The starting design was a 93-residue helical minibinder against a LysR family transcriptional regulator from Pantoea brenneri.

Target sequence: MNDLSIFIIVFKENGFRMAAKQPDLSPSIVSESITTLEQNAGVPLSIRTTCSVTPTEAGRTLADLLPLC

Starting binder: PSPVEAALDRFERWVRRLERSGGRREHAAEGLRDHHRFLIERMPRRPSPRVREVNAAMNRHLIRLVLGAGRPPSATLAEARRDLRRLRRRAAQ

A model of the two together, with the target as the first chain:
Amino acid sequence: MNDLSIFIIVFKENGFRMAAKQPDLSPSIVSESITTLEQNAGVPLSIRTTCSVTPTEAGRTLADLLPLC
Amino acid sequence: PSPVEAALDRFERWVRRLERSGGRREHAAEGLRDHHRFLIERMPRRPSPRVREVNAAMNRHLIRLVLGAGRPPSATLAEARRDLRRLRRRAAQ
Repeated sequence: MNDLSIFIIVFKENGFRMAAKQPDLSPSIVSESITTLEQNAGVPLSIRTTCSVTPTEAGRTLADLLPLC
Repeated sequence: PSPVEAALDRFERWVRRLERSGGRREHAAEGLRDHHRFLIERMPRRPSPRVREVNAAMNRHLIRLVLGAGRPPSATLAEARRDLRRLRRRAAQ
């Protein structure tokens, strides 16, 4: 699964909890994919706290652009 | 053409289209949606490492054009052309 698809799942399917329930998507894989995507984009796409991950304005723009598969 | 060559040809077609439009955000968004749909619908489940590299480069440049990031579109398109040249050289080896 590519990094962009992982990002969309996390932010369109109401969160990290839904993504983490998929057998191939551990929290560390999700975090790593978002970090890679932010490096590619050159701007932050998420705000990470101890308890949550929420999209930035740029992250919301990207997530809203792309259809869920 | 080989899968790598097909991916490079597709990447170059989008770069040419974006160059003609000046890399406008609306056209870059269309390209990103099209590329994402292509990866979901047409790409094999385990593409070769070189095909993955070409598609990742295309993703990177389209995302940067969509988000802007304080960068002129011409600079991003110039980087895309450099990546295309580099990736075509590697595919020929």

Two binder helices lay against a mostly hydrophobic surface. From helix 2, A29, L32 and R33 gathered around target L65, H36 reached L4, S5, I8 and L66, and I40 met C69. From helix 3, R60, I63 and R64 covered target N40 and A41, V66 touched L65, and L67 rested on A58 and T61.

All structures and binding outcomes here are computational estimates, and none was measured. Each trial was compared with the template, meaning the best design up to that point.

## Trial 1: positions 33 and 40

Changing R to E at position 33 and I to F at position 40, both in helix 2, lowered predicted affinity. R33 had lain against target L65 and L66, and I40 against C69, but the variant could not be placed reliably. The charge reversal, the bulky ring or both may have been responsible.

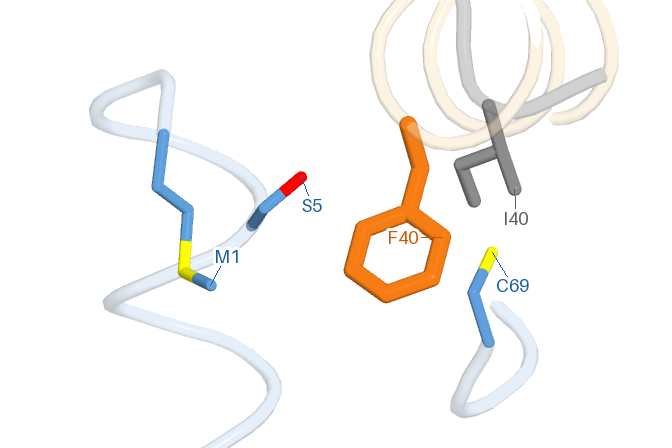
I to F at position 40 near target M1, S5 and C69, with the old side chain gray, the new one orange and target residues blue. These views use one predicted model apiece and draw its polar contacts as dashes; the discussion ignores those that don't recur across predictions.

## Trial 2: positions 40 and 59

With I to A at position 40 and N to R at position 59, the design outperformed the template in silico and replaced it. A40 still reached target C69, while R59 in helix 3 settled against L4, which asparagine had only grazed. Binder H36 gained contacts with P67 and C69, including a hydrogen bond to the P67 backbone. A smaller neighbor may have let H36 seat better, though the longer arginine could also explain the gain.

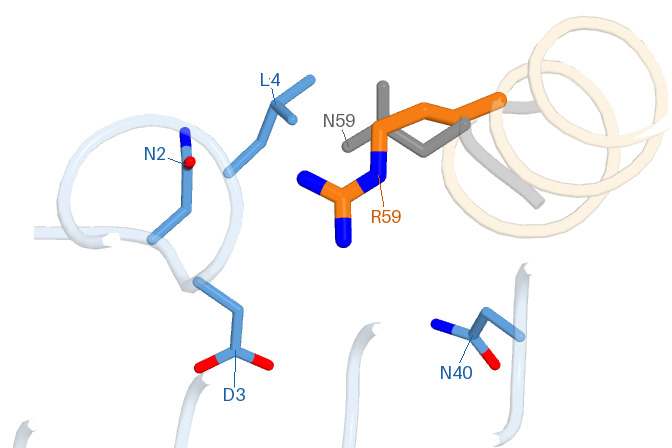
N to R at position 59, with target N2, D3, L4 and N40.

## Trial 3: positions 40 and 63

Predicted affinity was lower after A to D at position 40 and I to V at position 63. D40 hardly reached target C69, while V63 in helix 3 kept its contact with A41. Binder H36 traded L66 and P67 for a hydrogen bond to S5, and R33 picked up P67 and the L65 backbone. A carboxylate may suit this nonpolar spot poorly, but the shorter valine could have contributed.

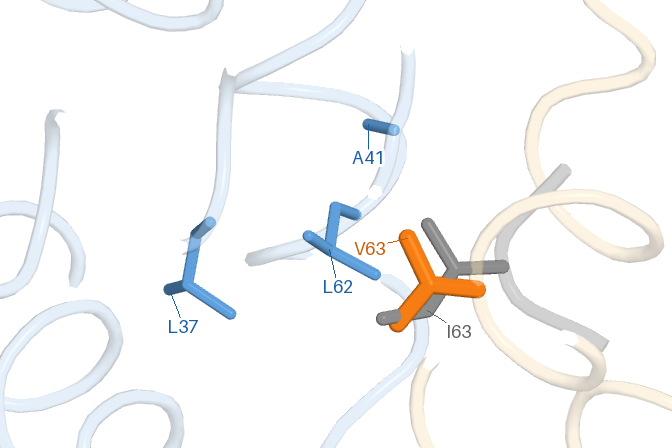
I to V at position 63, with target L37, A41 and L62.

## Trial 4: positions 29 and 69

A to K at position 29 and A to I at position 69 left predicted affinity about the same. K29 in helix 2 touched target L65 as alanine had. In the loop after helix 3, I69 leaned on V43, where alanine had only skimmed A41 and V43. The added hydrophobic contact brought no net benefit, and neither change was kept.

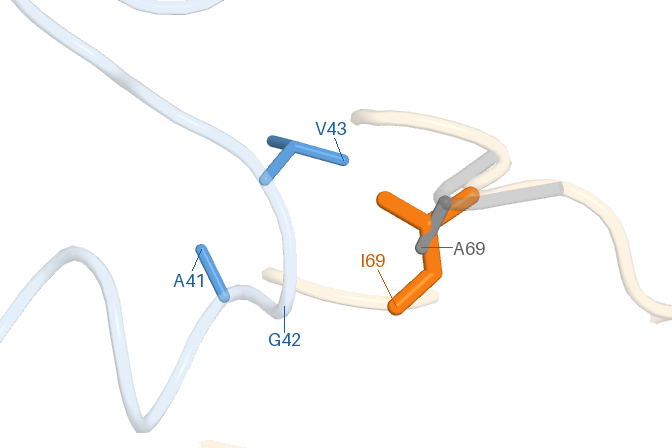
A to I at position 69, with target A41, G42 and V43.

## Trial 5: positions 29 and 72

A variant with A to D at position 29 and P to R at position 72 outperformed the template in silico, and both changes were kept. D29 stayed on target L65, and loop position 72 had no lasting target contact either way. Nearby, binder R33 gained a hydrogen bond to the L65 backbone and R37 met P67. Aspartate might help orient R33, one helical turn away, but neither change was tested alone.

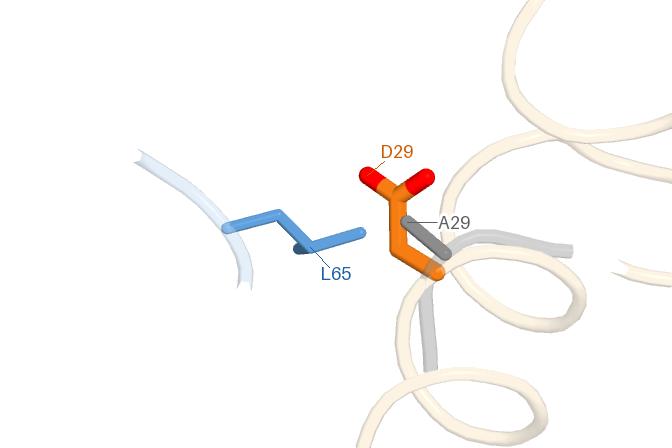
A to D at position 29, beside target L65.

## Trial 6: position 33

On its own, R to A at position 33 underperformed in silico. The hydrogen bond to the target L65 backbone disappeared, leaving alanine just brushing L66. Binder H36 also lost C69, and R37 lost P67. Arginine's reach and hydrogen-bond donors seemed to steady this stretch of helix 2.

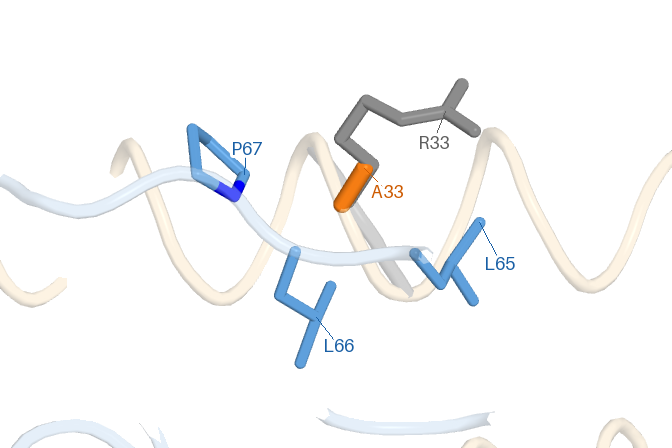
R to A at position 33, with target L65, L66 and P67.

## Trial 7: position 32

Predicted affinity fell sharply with L to G at position 32. In the template, this helix 2 leucine sat against target L66, and without it no dependable binding pose emerged. Glycine removes the hydrophobic side chain and also favors helices poorly, so both effects probably mattered.

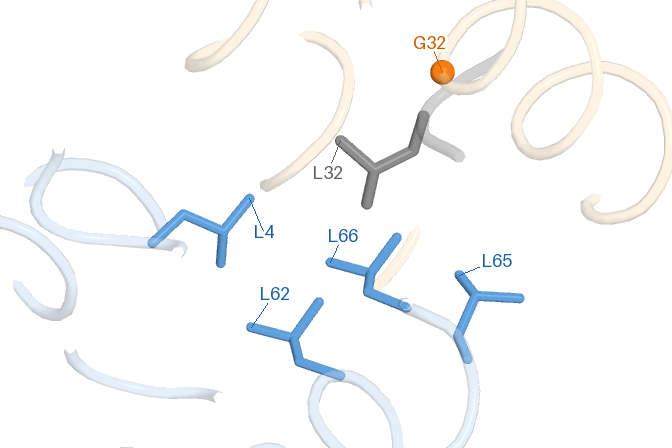
L to G at position 32, overlaid on the earlier design's pose, with target L4, L62, L65 and L66.

## Trial 8: positions 37, 64 and 67

Together, R to E at position 37, R to F at position 64 and L to I at position 67 underperformed by a wide margin in silico. E37 in helix 2 still touched target P67. In helix 3, F64 lay on A41 and G42 in place of arginine's hydrogen bond to the N40 backbone, and I67 kept A58 and L62 but exchanged T61 for V43. Binder H36 lost C69. The new shapes may have disturbed the fit, though no single change could be blamed.

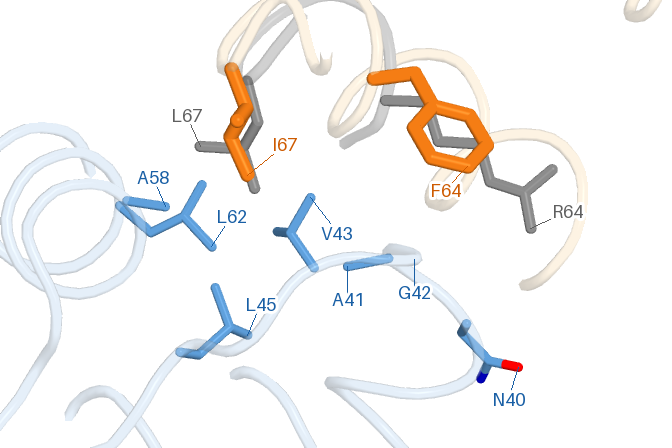
L to I at position 67 and R to F at position 64, with target N40, A41, G42, V43, A58 and L62.

## Trial 9: position 67

L to M at position 67 gave lower predicted affinity. Methionine kept target A58 and L62 but touched A41 instead of T61. Binder R59 gained N2 while losing a salt bridge to D3 that it made in the template, and H36 lost C69. Since both side chains are hydrophobic, leucine's particular shape probably mattered.

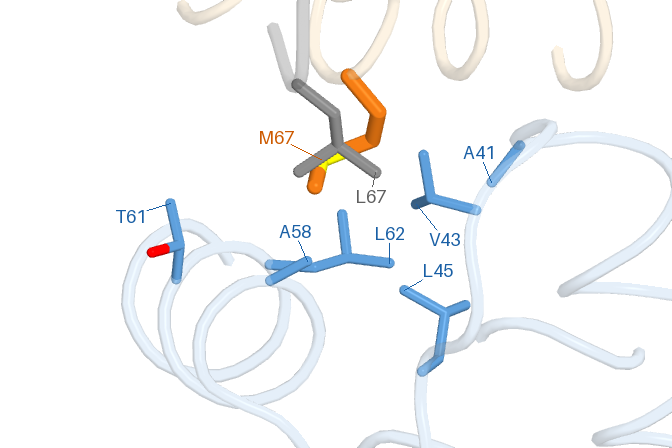
L to M at position 67, with target A41, V43, A58, T61 and L62.

## Trial 10: position 60

Changing R to S at position 60 in helix 3 made little difference in silico, and the template stayed. Arginine had rested on target N40, which serine scarcely reached. That contact apparently contributed little.

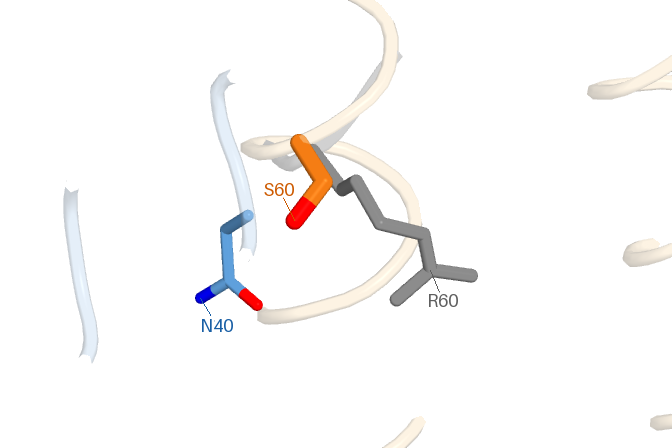
R to S at position 60, beside target N40.

## Trial 11: position 56

Predicted affinity was higher with A to L at position 56, which was carried forward. Neither residue at this helix 3 position held a consistent target contact, so the contacts did not explain the gain. Better packing within the binder is one possibility.

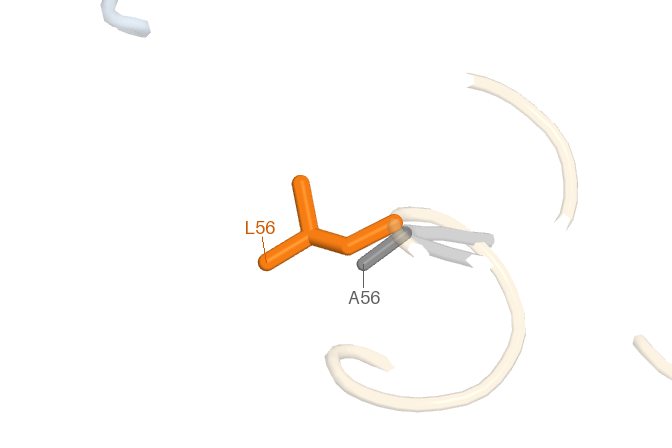
A to L at position 56, with no target residue close enough to draw.

## Trial 12: positions 7 and 36

The pairing of A to V at position 7 and H to A at position 36 greatly underperformed in silico. A7 in helix 1 had no regular target contact, whereas H36 had spanned target I8, L66 and P67 and hydrogen-bonded to the P67 backbone. The variant had no convincing pose. Losing the histidine was the likelier cause, although valine could have disturbed the fold.

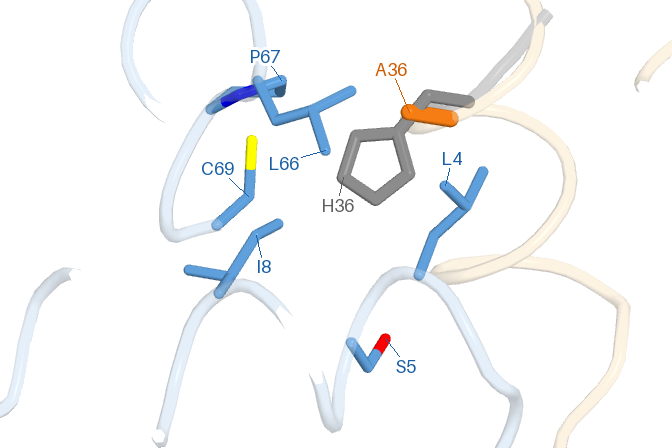
H to A at position 36, with target L4, S5, I8, L66, P67 and C69.

## Trial 13: positions 32 and 67

L to Q at position 32 with L to F at position 67 brought much lower predicted affinity. The leucines had covered target L66 and the patch of A58, T61 and L62, respectively, and the variant could not be positioned with confidence. A polar amide is a poor partner for leucine, and an aromatic ring may have crowded the other patch.

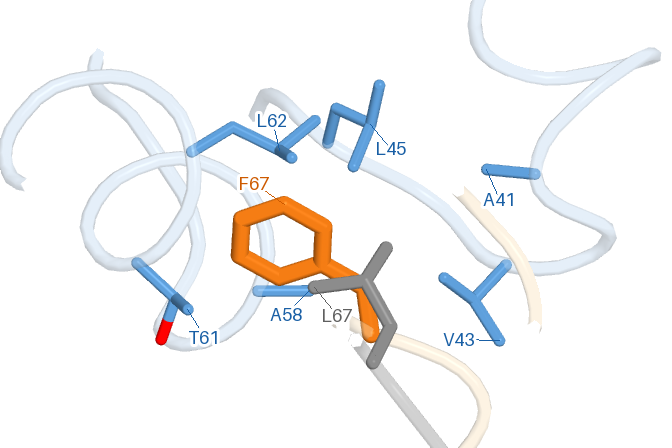
L to F at position 67, overlaid on the earlier design's pose, with target A41, V43, A58, T61 and L62.

## Trial 14: position 11

F to Y at position 11 performed on a par with the template in silico and was not kept. Neither ring at this helix 1 position engaged the target steadily, and the added hydroxyl seemed tolerated.

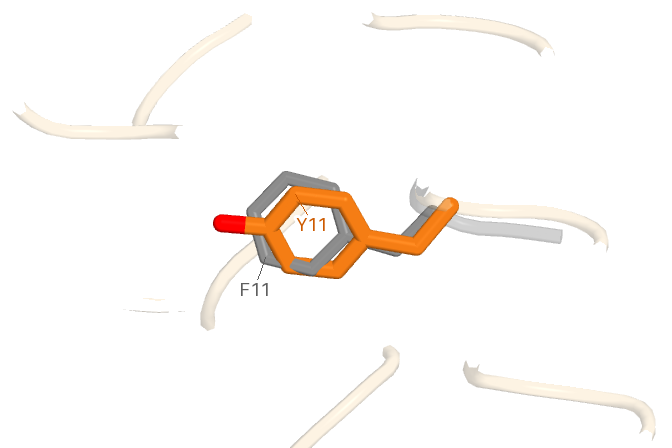
F to Y at position 11, with no target residue near enough to show.

## Trial 15: positions 32, 60 and 63

After L to A at position 32, R to I at position 60 and I to V at position 63, predicted affinity was far lower. The original residues had touched target L66, N40 and A41, respectively, and the variant gave no trustworthy pose. Shrinking L32 was a plausible cause, in line with the glycine result, but the helix 3 changes could have added to the loss.

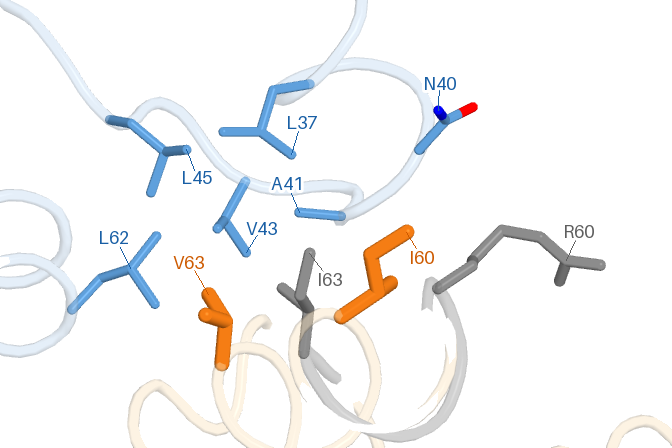
I to V at position 63 and R to I at position 60, with target L37, N40, A41 and L62.

## Trial 16: positions 33 and 36

Combining R to M at position 33 with H to R at position 36 underperformed heavily in silico. R33 and H36 had hydrogen-bonded to the backbone of target L65 and P67, respectively, and the variant's placement was uncertain. Methionine cannot donate such a bond from its side chain, and a long, charged arginine may fit poorly where histidine lay against I8 and L66.

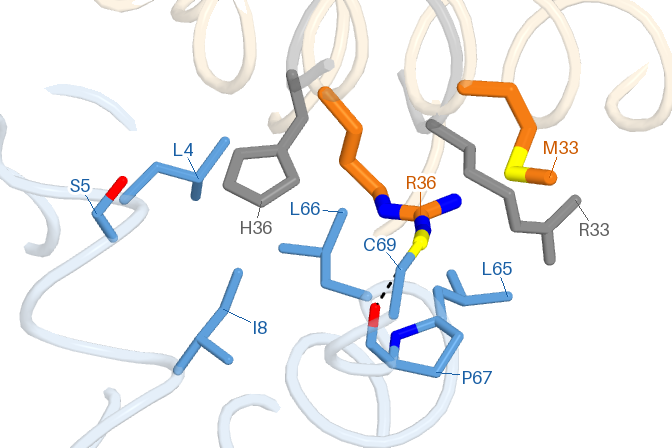
H to R at position 36 and R to M at position 33, with target I8, L65, L66 and P67.

## Trial 17: positions 36, 39 and 40

Predicted affinity dropped steeply with H to W at position 36, L to H at position 39 and A to L at position 40, all in helix 2. W36 kept histidine's contacts, including the hydrogen bond, and added target L4 and S5. H39 hydrogen-bonded to N2, which leucine had only grazed, and L40 stayed on C69. Binder L32 gained L65, while L67 lost L62. These contacts did not explain so large a drop, though the extra bulk may have strained the fit.

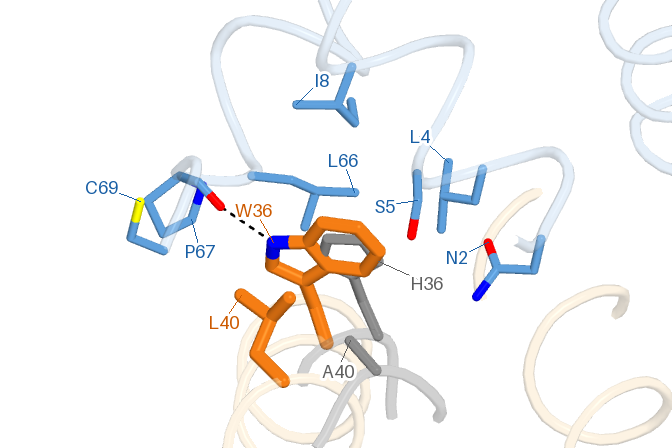
H to W at position 36 and A to L at position 40, with target L4, S5, I8, L66, P67 and C69.

## Trial 18: positions 43, 50 and 64

A design carrying M to T at position 43, R to A at position 50 and R to A at position 64 outperformed the template in silico and took its place. Loop position 43 and helix 3 position 50 had no persistent target contact before or after. A64 gave up arginine's contact with target A41 and its hydrogen bond to the N40 backbone. Those interactions were evidently dispensable here, but the contacts left the gain unexplained.

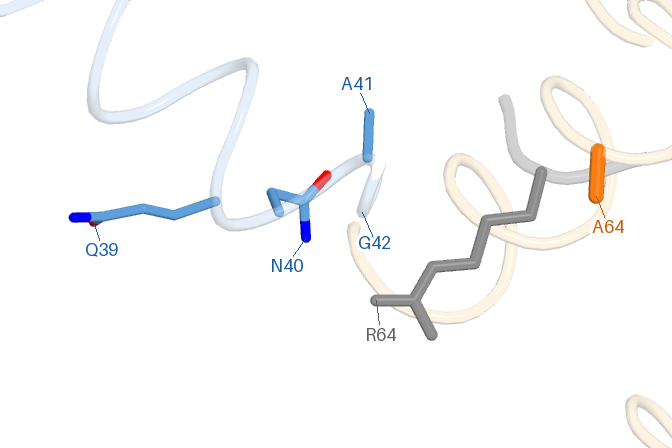
R to A at position 64, with target Q39, N40, A41 and G42.

## Trial 19: position 29

D to E at position 29 left predicted affinity essentially unchanged, so aspartate stayed. Both acids lay against target L65, suggesting that side-chain length mattered little here.

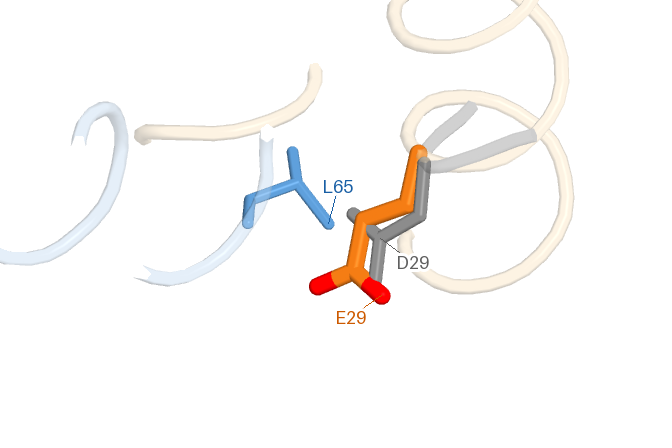
D to E at position 29, beside target L65.

## The final design and the target's preferences

The best design came from trial 18, with a confidently modelled interface and far higher predicted affinity than the start. It carried the new residues D29, A40, T43, A50, L56, R59, A64 and R72.

Final binder: PSPVEAALDRFERWVRRLERSGGRREHADEGLRDHHRFLAERTPRRPSPAVREVNLAMRRHLIALVLGAGRRPSATLAEARRDLRRLRRRAAQ

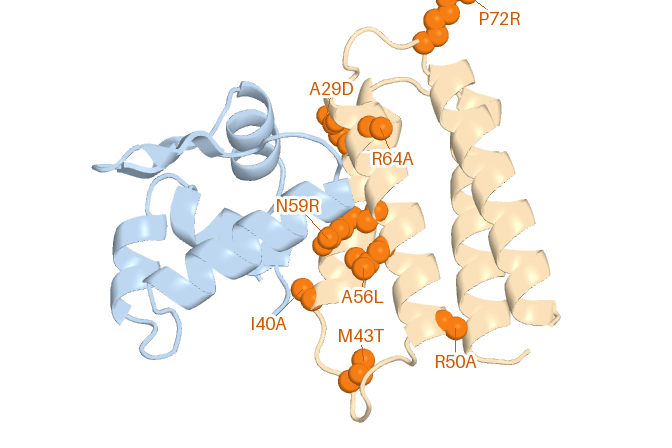
The final complex, with the target pale blue, the binder pale orange and side chains that differ from the start as orange spheres.

On helix 2, the predictions favored leucine at position 32 against target L66, and arginine at 33 to hydrogen-bond to the L65 backbone. They favored histidine at 36, a compact ring that lay among target L4, S5, I8, L66, P67 and C69 and bonded to the P67 backbone. Alanine at 40 was enough to meet C69.

On helix 3, they favored leucine at 67 for target A58, T61 and L62, with binder I63 on A41 and V66 on L65. Arginine at 59, introduced together with A40, suited the mixed surface nearby, lying on target L4, pairing with D3 and hydrogen-bonding to N40. Binder positions 29 and 60 were more forgiving, and 64 did not need arginine. Leucine at 56 helped in silico without a steady target contact.

The predictions argued against shrinking L32 or R33, or swapping L67 even for another hydrophobic residue. Variants that replaced H36, made position 32 polar, or put a bulky or acidic residue at 40 also fared worse, though always alongside other changes. Overall, they favored side chains that fit this hydrophobic surface and reached its exposed backbone over those that merely added bulk or contacts.